Researcher: The surface this binder covers is a largely hydrophobic patch of helices and loops, edged with charged residues, on the eukaryotic N-terminal acetyltransferase NatA.

The target sequence is: MNIRCARPEDLMNMQHCNLLCLPENYQMKYYFYHGLSWPQLSYVAEDQKGEIVGYVLAKMEEDSEDNPHGHITSLAVKRSHRRLGLAQKLMDQASYAMVECFKAKYVSLHVRISNRPALHLYTNTLKFEISEIEPKYYADGEDAYAMKRDLSSFAAQVSEVKVPSPDKIPCISKLEIVD

The starting design, a 64-residue minibinder, is: DEEKFKQLEEMYDFLDERGEELLNNPRFLKRYLGSNGLSEDELKKLVYYWMWEAFKAFVKYLFQ

Predicted complex (target, then binder):
């Protein structure tokens, strides 16, 4: 099992994983929007055969320069690969990258109030806190919990521990030009 | 296959427009990527890389 930064060729398989796992489905252009705008923030889990079995799709919000924060647009792990800690690993990688690359102070997400397994993961494992209830947030009229995770522990980790260094942007090494 | 070529054209136009938006607003994009140590040139290379690789992946998806 390998967790790595998403590449452009992964976006189609991330959408496929989303379609198998979640009722909130996104058009391919939205995946490309995330990849072009925040290439450092999305991660995939792949099996031994290189097949994508989970992903996180994340972005930065543009609210304030003084209080930068990220947002988890989508997180999914295929049923066959759940209970292996992949969702936590994916979320922690995205959170770490938000701090390292953008100095994020917190990360937010929305979750269906009926989604008890996700709520358990977010509150108990990932230490998100409910910040408010947004009525009729989902297309079918279901309310969402808006949740936030403080990232101060990752900020300490970034300053304390050398990040294992893939290239800051995985694609830049392909573009080395001799002067 | 007229439907596939239409989808290809729409994706190309989307990627071109989004890439141009990013490259024509270097202050905005630099604010979000510059905090991680990227130069403007490195950011431009990343945008071109993502656009090209994404387009190639989409062609493969539509025709395979």

Modeller: All structures and outcomes here are computed rather than measured, with changes in binding reflecting how a structure prediction model rates each variant's interface. Each trial mutates the best binder so far, the incumbent, and is compared with it.

Researcher: What does Y61R do? In the binder's third helix, Y61 rests against target M12.

Modeller: It is predicted to diminish binding. No reliable pose emerges, but charged arginine is probably a poor substitute for an aromatic ring beside methionine.

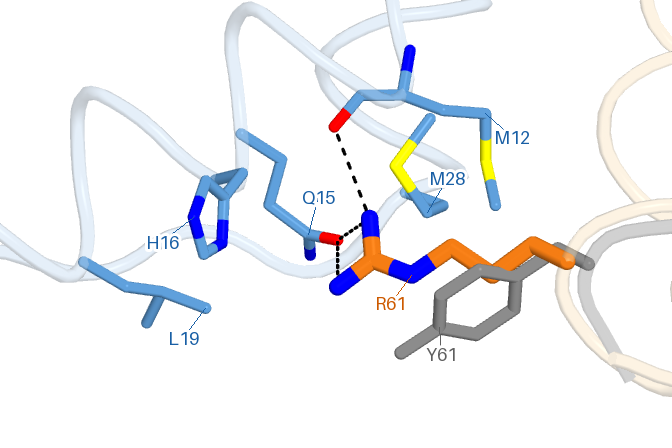
Y61R near target M12 and M28, with the old side chain gray, the new one orange and target residues blue. Throughout, dashed lines are the polar contacts of just the one model drawn; a bond that most other predictions lack is treated as absent in the text.

Researcher: And F14Q? In the first helix, F14 lies against target K29 and Y33.

Modeller: That ranks worse, and its placement is uncertain. Polar glutamine may be unable to replace phenylalanine's packing against the tyrosine ring and lysine's hydrocarbon stem.

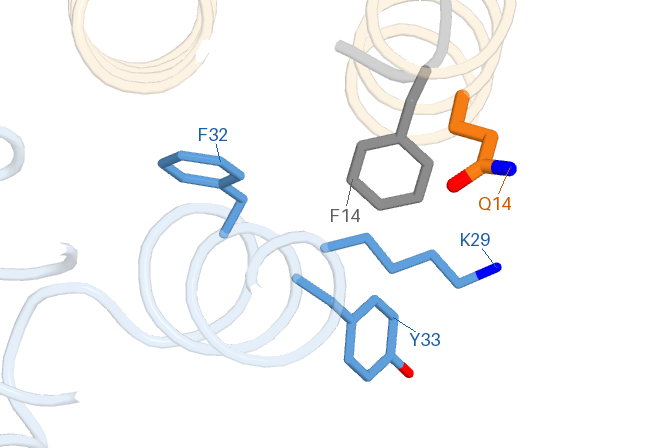
F14Q beside target K29, F32 and Y33.

Researcher: What about N36Y, at a loop position with no consistent target contact?

Modeller: It is predicted to be neutral and is not kept. Without a dependable pose, nothing shows that the added ring finds a partner.

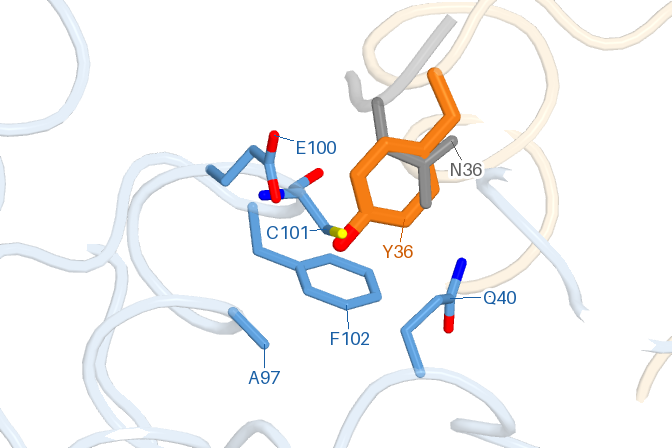
N36Y overlaid on the earlier pose, near target Q40, C101 and F102.

Researcher: R18K changes a first-helix arginine that leans on target Y33 and L36. How does it fare?

Modeller: The mutation is computed to be unfavorable, with no trustworthy pose. Keeping the positive charge is apparently not enough.

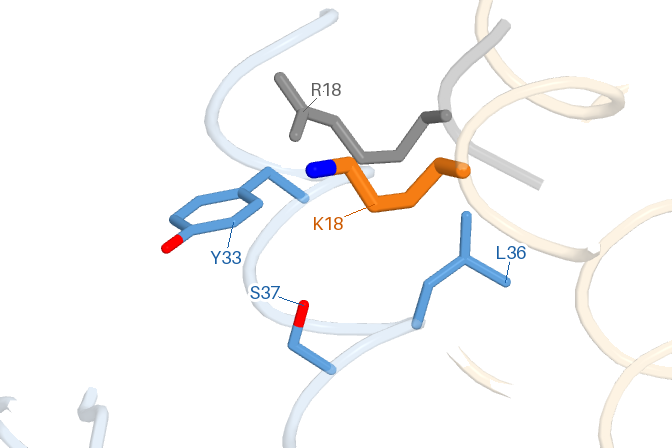
R18K beside target Y33, L36 and S37.

Researcher: And R18N, replacing the same arginine?

Modeller: It ranks about level, so the incumbent stays. Asparagine only grazes target Y33 and L36. Elsewhere, binder F28 and N36 gain target S37 and I169 respectively, while binder Y49 loses target P8. Those gains may compensate, though why asparagine fares better than lysine is unclear.

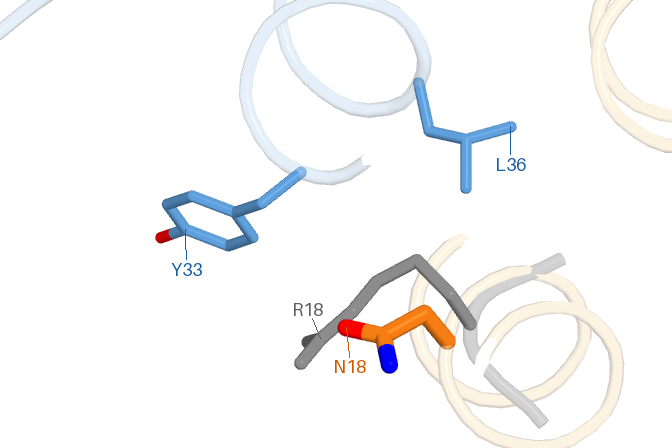
R18N beside target Y33 and L36.

Researcher: What happens with A54K, where the third helix meets target F32?

Modeller: It is predicted to be deleterious. The arrangement is unresolved, but lysine would probably bury a charge in nonpolar surroundings.

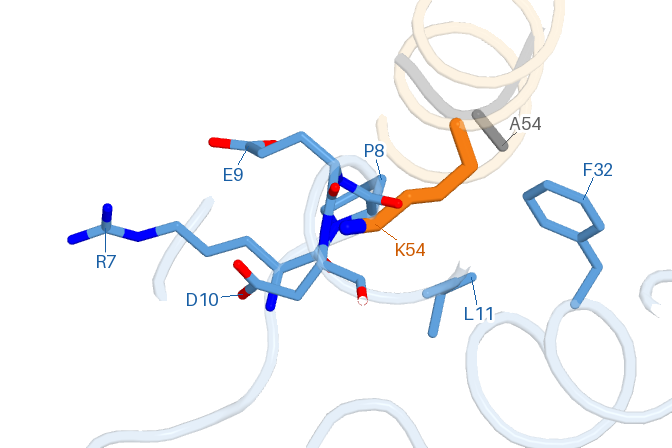
A54K overlaid on the earlier pose, near target P8, L11 and F32.

Researcher: F14H changes the ring that sits against target K29 and Y33. What follows?

Modeller: It ranks worse and cannot be placed reliably. As with glutamine, polarity seems the likely problem, even with a ring present.

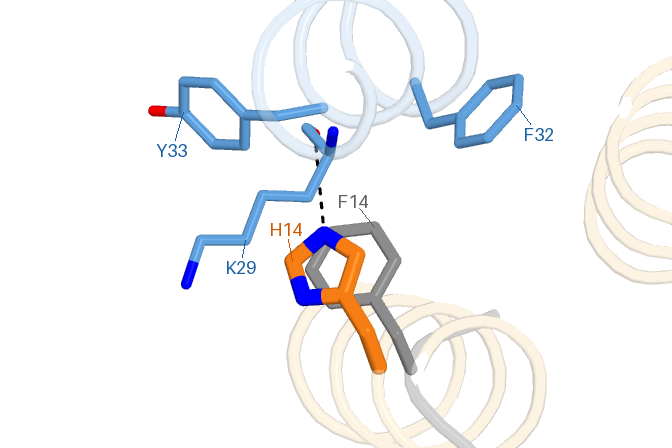
F14H beside target K29, F32 and Y33.

Researcher: And A57H? This third-helix alanine just brushes target P8 and E9.

Modeller: The prediction is neutral, and alanine stays. Histidine reaches target E9 and M12, and binder L46 meets target I172, but these extra contacts seem to offer little.

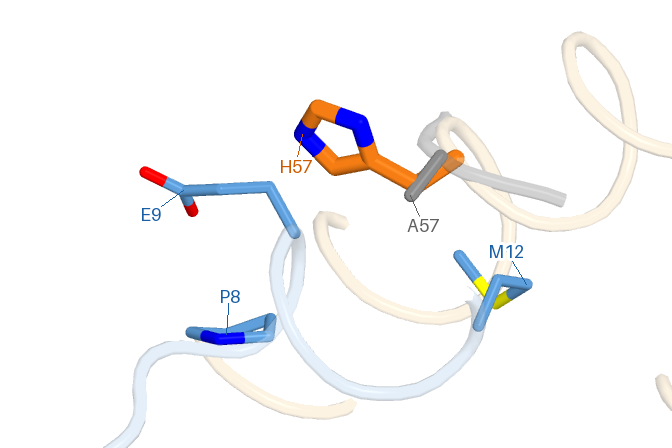
A57H beside target P8, E9 and M12.

Researcher: What about L33M, at a loop leucine that grazes target Q40?

Modeller: It is predicted to boost binding and becomes the incumbent. Methionine itself holds no steady contact. Binder L46 gains target I172, binder Y49 loses target P8, and binder E53 is no longer close to target E9. Less repulsion between those glutamates might help, but the contacts offer no direct explanation.

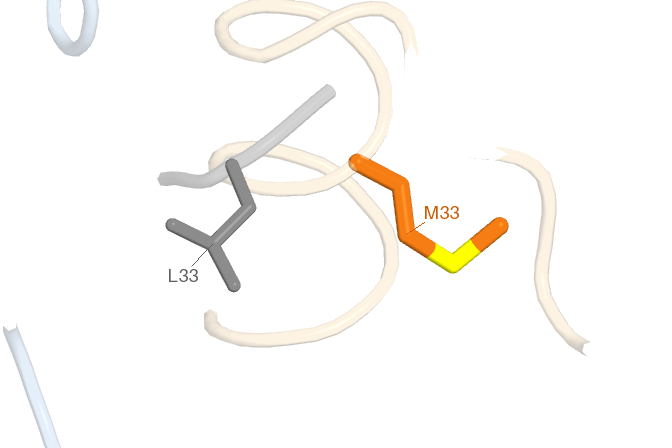
L33M, with the old binder overlaid on the new pose and no target residue close enough to draw.

Researcher: How does F14L+W50Y do? F14 touches target K29 and Y33, while W50, in the third helix, spans target R7, P8, L11, G35, L36 and P39.

Modeller: The pair ranks far better and is carried forward. Leucine keeps both of phenylalanine's partners, while tyrosine retains only target P39. Binder L15 gains target L36, and binder R18 forms a hydrogen bond to target Y33 and a salt bridge with target E62. Smaller side chains may let the first helix settle more snugly, but neither mutation can be credited alone.

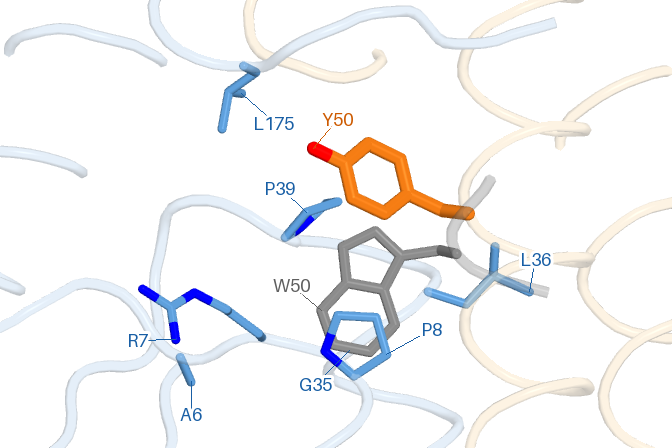
W50Y near target P8, G35, L36 and P39.

Researcher: And L14Q+Y49M? L14 contacts target K29 and Y33, while Y49, in the third helix, now has no stable partner.

Modeller: Together they are predicted to diminish binding sharply, leaving no credible pose. Glutamine's earlier result at position 14 suggests lost hydrophobic packing, although Y49M may contribute.

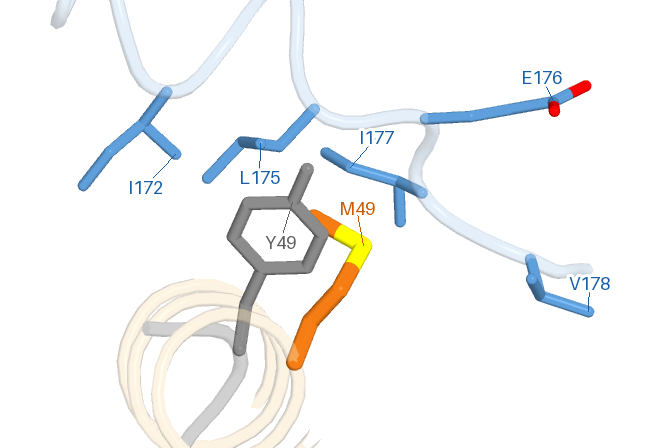
Y49M near target I172, L175 and V178.

Researcher: What does S35I do? This loop serine makes no lasting target contact in the incumbent.

Modeller: It is computed to be unfavorable. Isoleucine finds no partner either. Binder Y50 gains target P8, L11 and G35, but binder L15 loses target L36, and target E62 loses its salt bridge with binder R18 and its backbone hydrogen bond with binder R27. The cost appears indirect, perhaps from a shift of the binder.

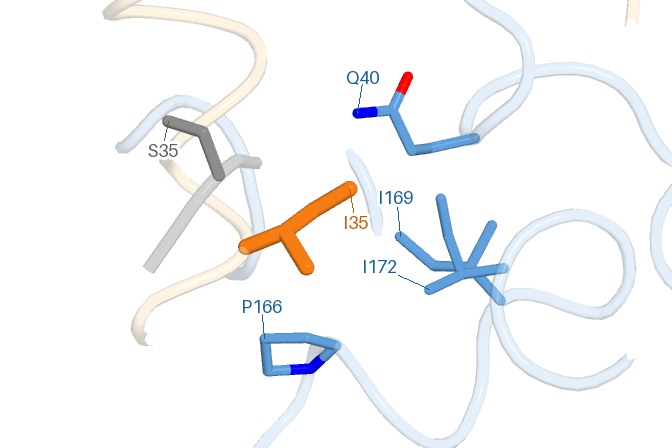
S35I, with the old binder overlaid on the new pose, near target Q40, I169 and I172.

Researcher: And R31Y? In the second helix, R31 lightly touches target E62, S64, E65 and F102.

Modeller: This ranks worse. Tyrosine merely skims target E65, P68 and F102, so it probably gives up attraction to an acidic loop for little packing.

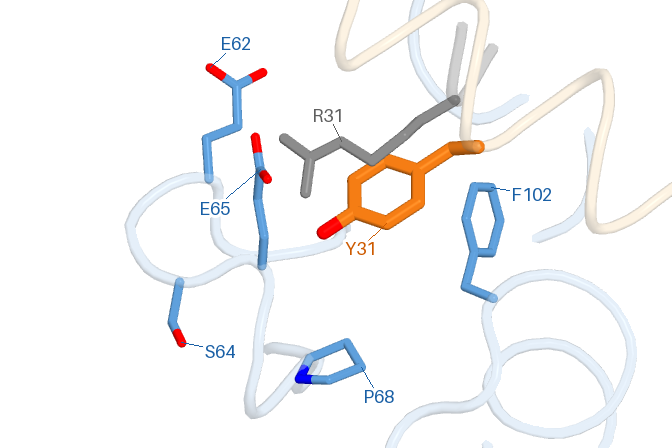
R31Y near target E62, E65, P68 and F102.

Researcher: L15I alters a first-helix leucine resting on target F32 and L36. What is the result?

Modeller: It is predicted to be strongly deleterious. Isoleucine only brushes target L36. Binder R31 gains target E65, but binder R27 loses that contact and its hydrogen bond to the target E62 backbone. Branching nearer the backbone probably spoils the fit despite similar hydrophobicity.

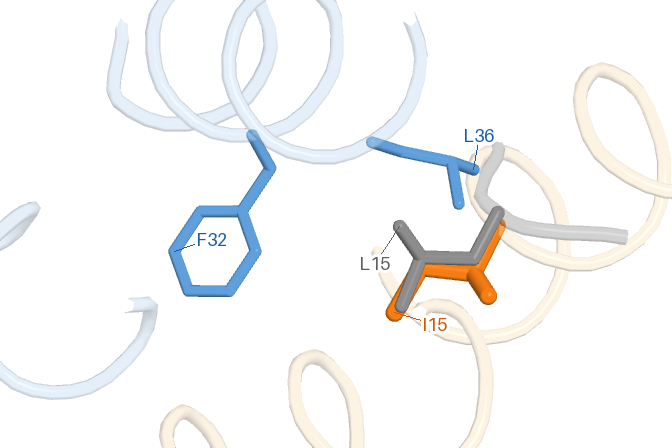
L15I beside target F32 and L36.

Researcher: What about M11F? That first-helix methionine lies against target M28 and F32.

Modeller: It ranks far worse. Phenylalanine keeps only target F32, and binder L15 loses target F32 and L36, although binder Y50 picks up the latter. The rigid ring may disrupt packing that flexible methionine allows.

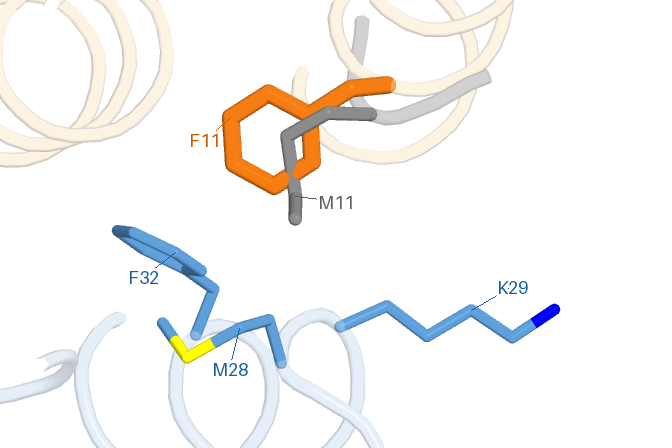
M11F beside target M28, K29 and F32.

Researcher: And A54L, at the third-helix alanine facing target F32?

Modeller: It is predicted to be beneficial and joins the incumbent. Leucine reaches target P8, F32, G35 and L36. Binder L14 gains target F32 as binder L15 loses it, and binder E53 leaves target P8. Given lysine's result, this space seems to welcome extra bulk if it is nonpolar.

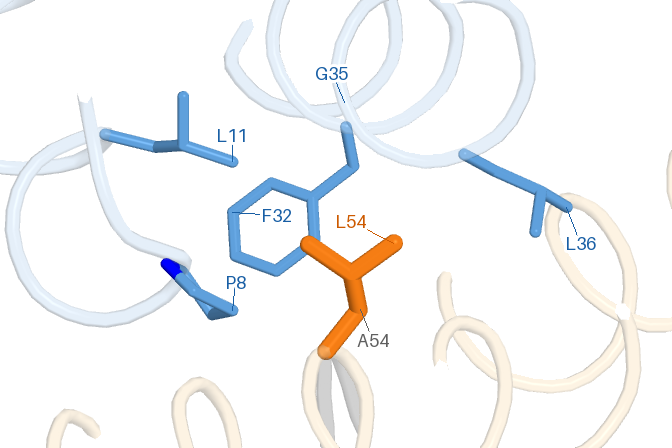
A54L among target P8, F32, G35 and L36.

Researcher: How does M11L+Y61R fare? M11 now contacts target M28, K29 and F32, and Y61 contacts target M12 and M28.

Modeller: The combination is computed to be highly unfavorable, with no reliable pose. Y61R already ranks worse alone in the starting design, so leucine's share is unknown. Both may disturb packing around target M28.

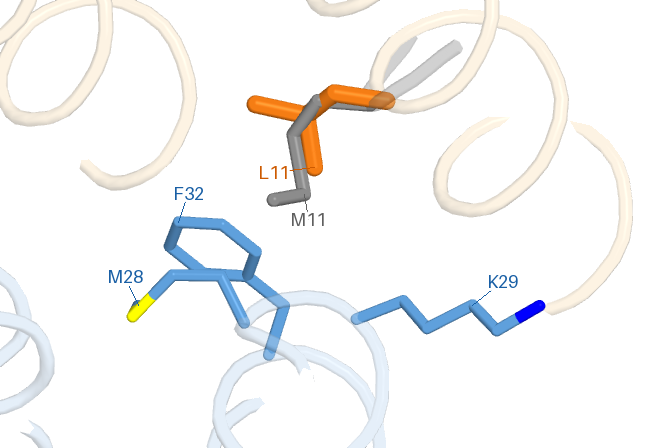
M11L beside target M28, K29 and F32.

Researcher: Which design is best overall?

Modeller: The one carrying F14L+L33M+W50Y+A54L, which ranks far better than the start and has a confidently predicted interface.

Its sequence is: DEEKFKQLEEMYDLLDERGEELLNNPRFLKRYMGSNGLSEDELKKLVYYYMWELFKAFVKYLFQ

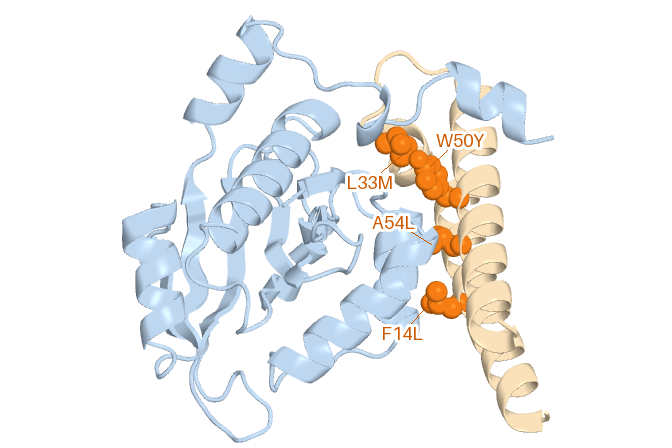
The final complex, with the target pale blue, the binder pale orange and side chains that differ from the start as orange spheres.

Researcher: What does this target want from a binder?

Modeller: The predictions favor closely fitted nonpolar side chains along the target helix bearing M28, F32, Y33 and L36. On the binder, that means flexible methionine at 11, leucines at 14, 15 and 54, and tyrosine at 61 against target M12 and M28. Binder Y50, favored together with L14, meets target P39, as does binder M33 in the final model.

Beside this patch, they favor binder arginines at 18, 27 and 31 facing the acidic target loop around E62 and E65, although asparagine is tolerated at 18 in the starting design.

They argue against polar residues at binder position 14, positive charge at 54 or 61, lysine at 18, tyrosine at 31, phenylalanine at 11 and isoleucine at 15 or 35. Fit appears to matter more than simply adding bulk or contacts.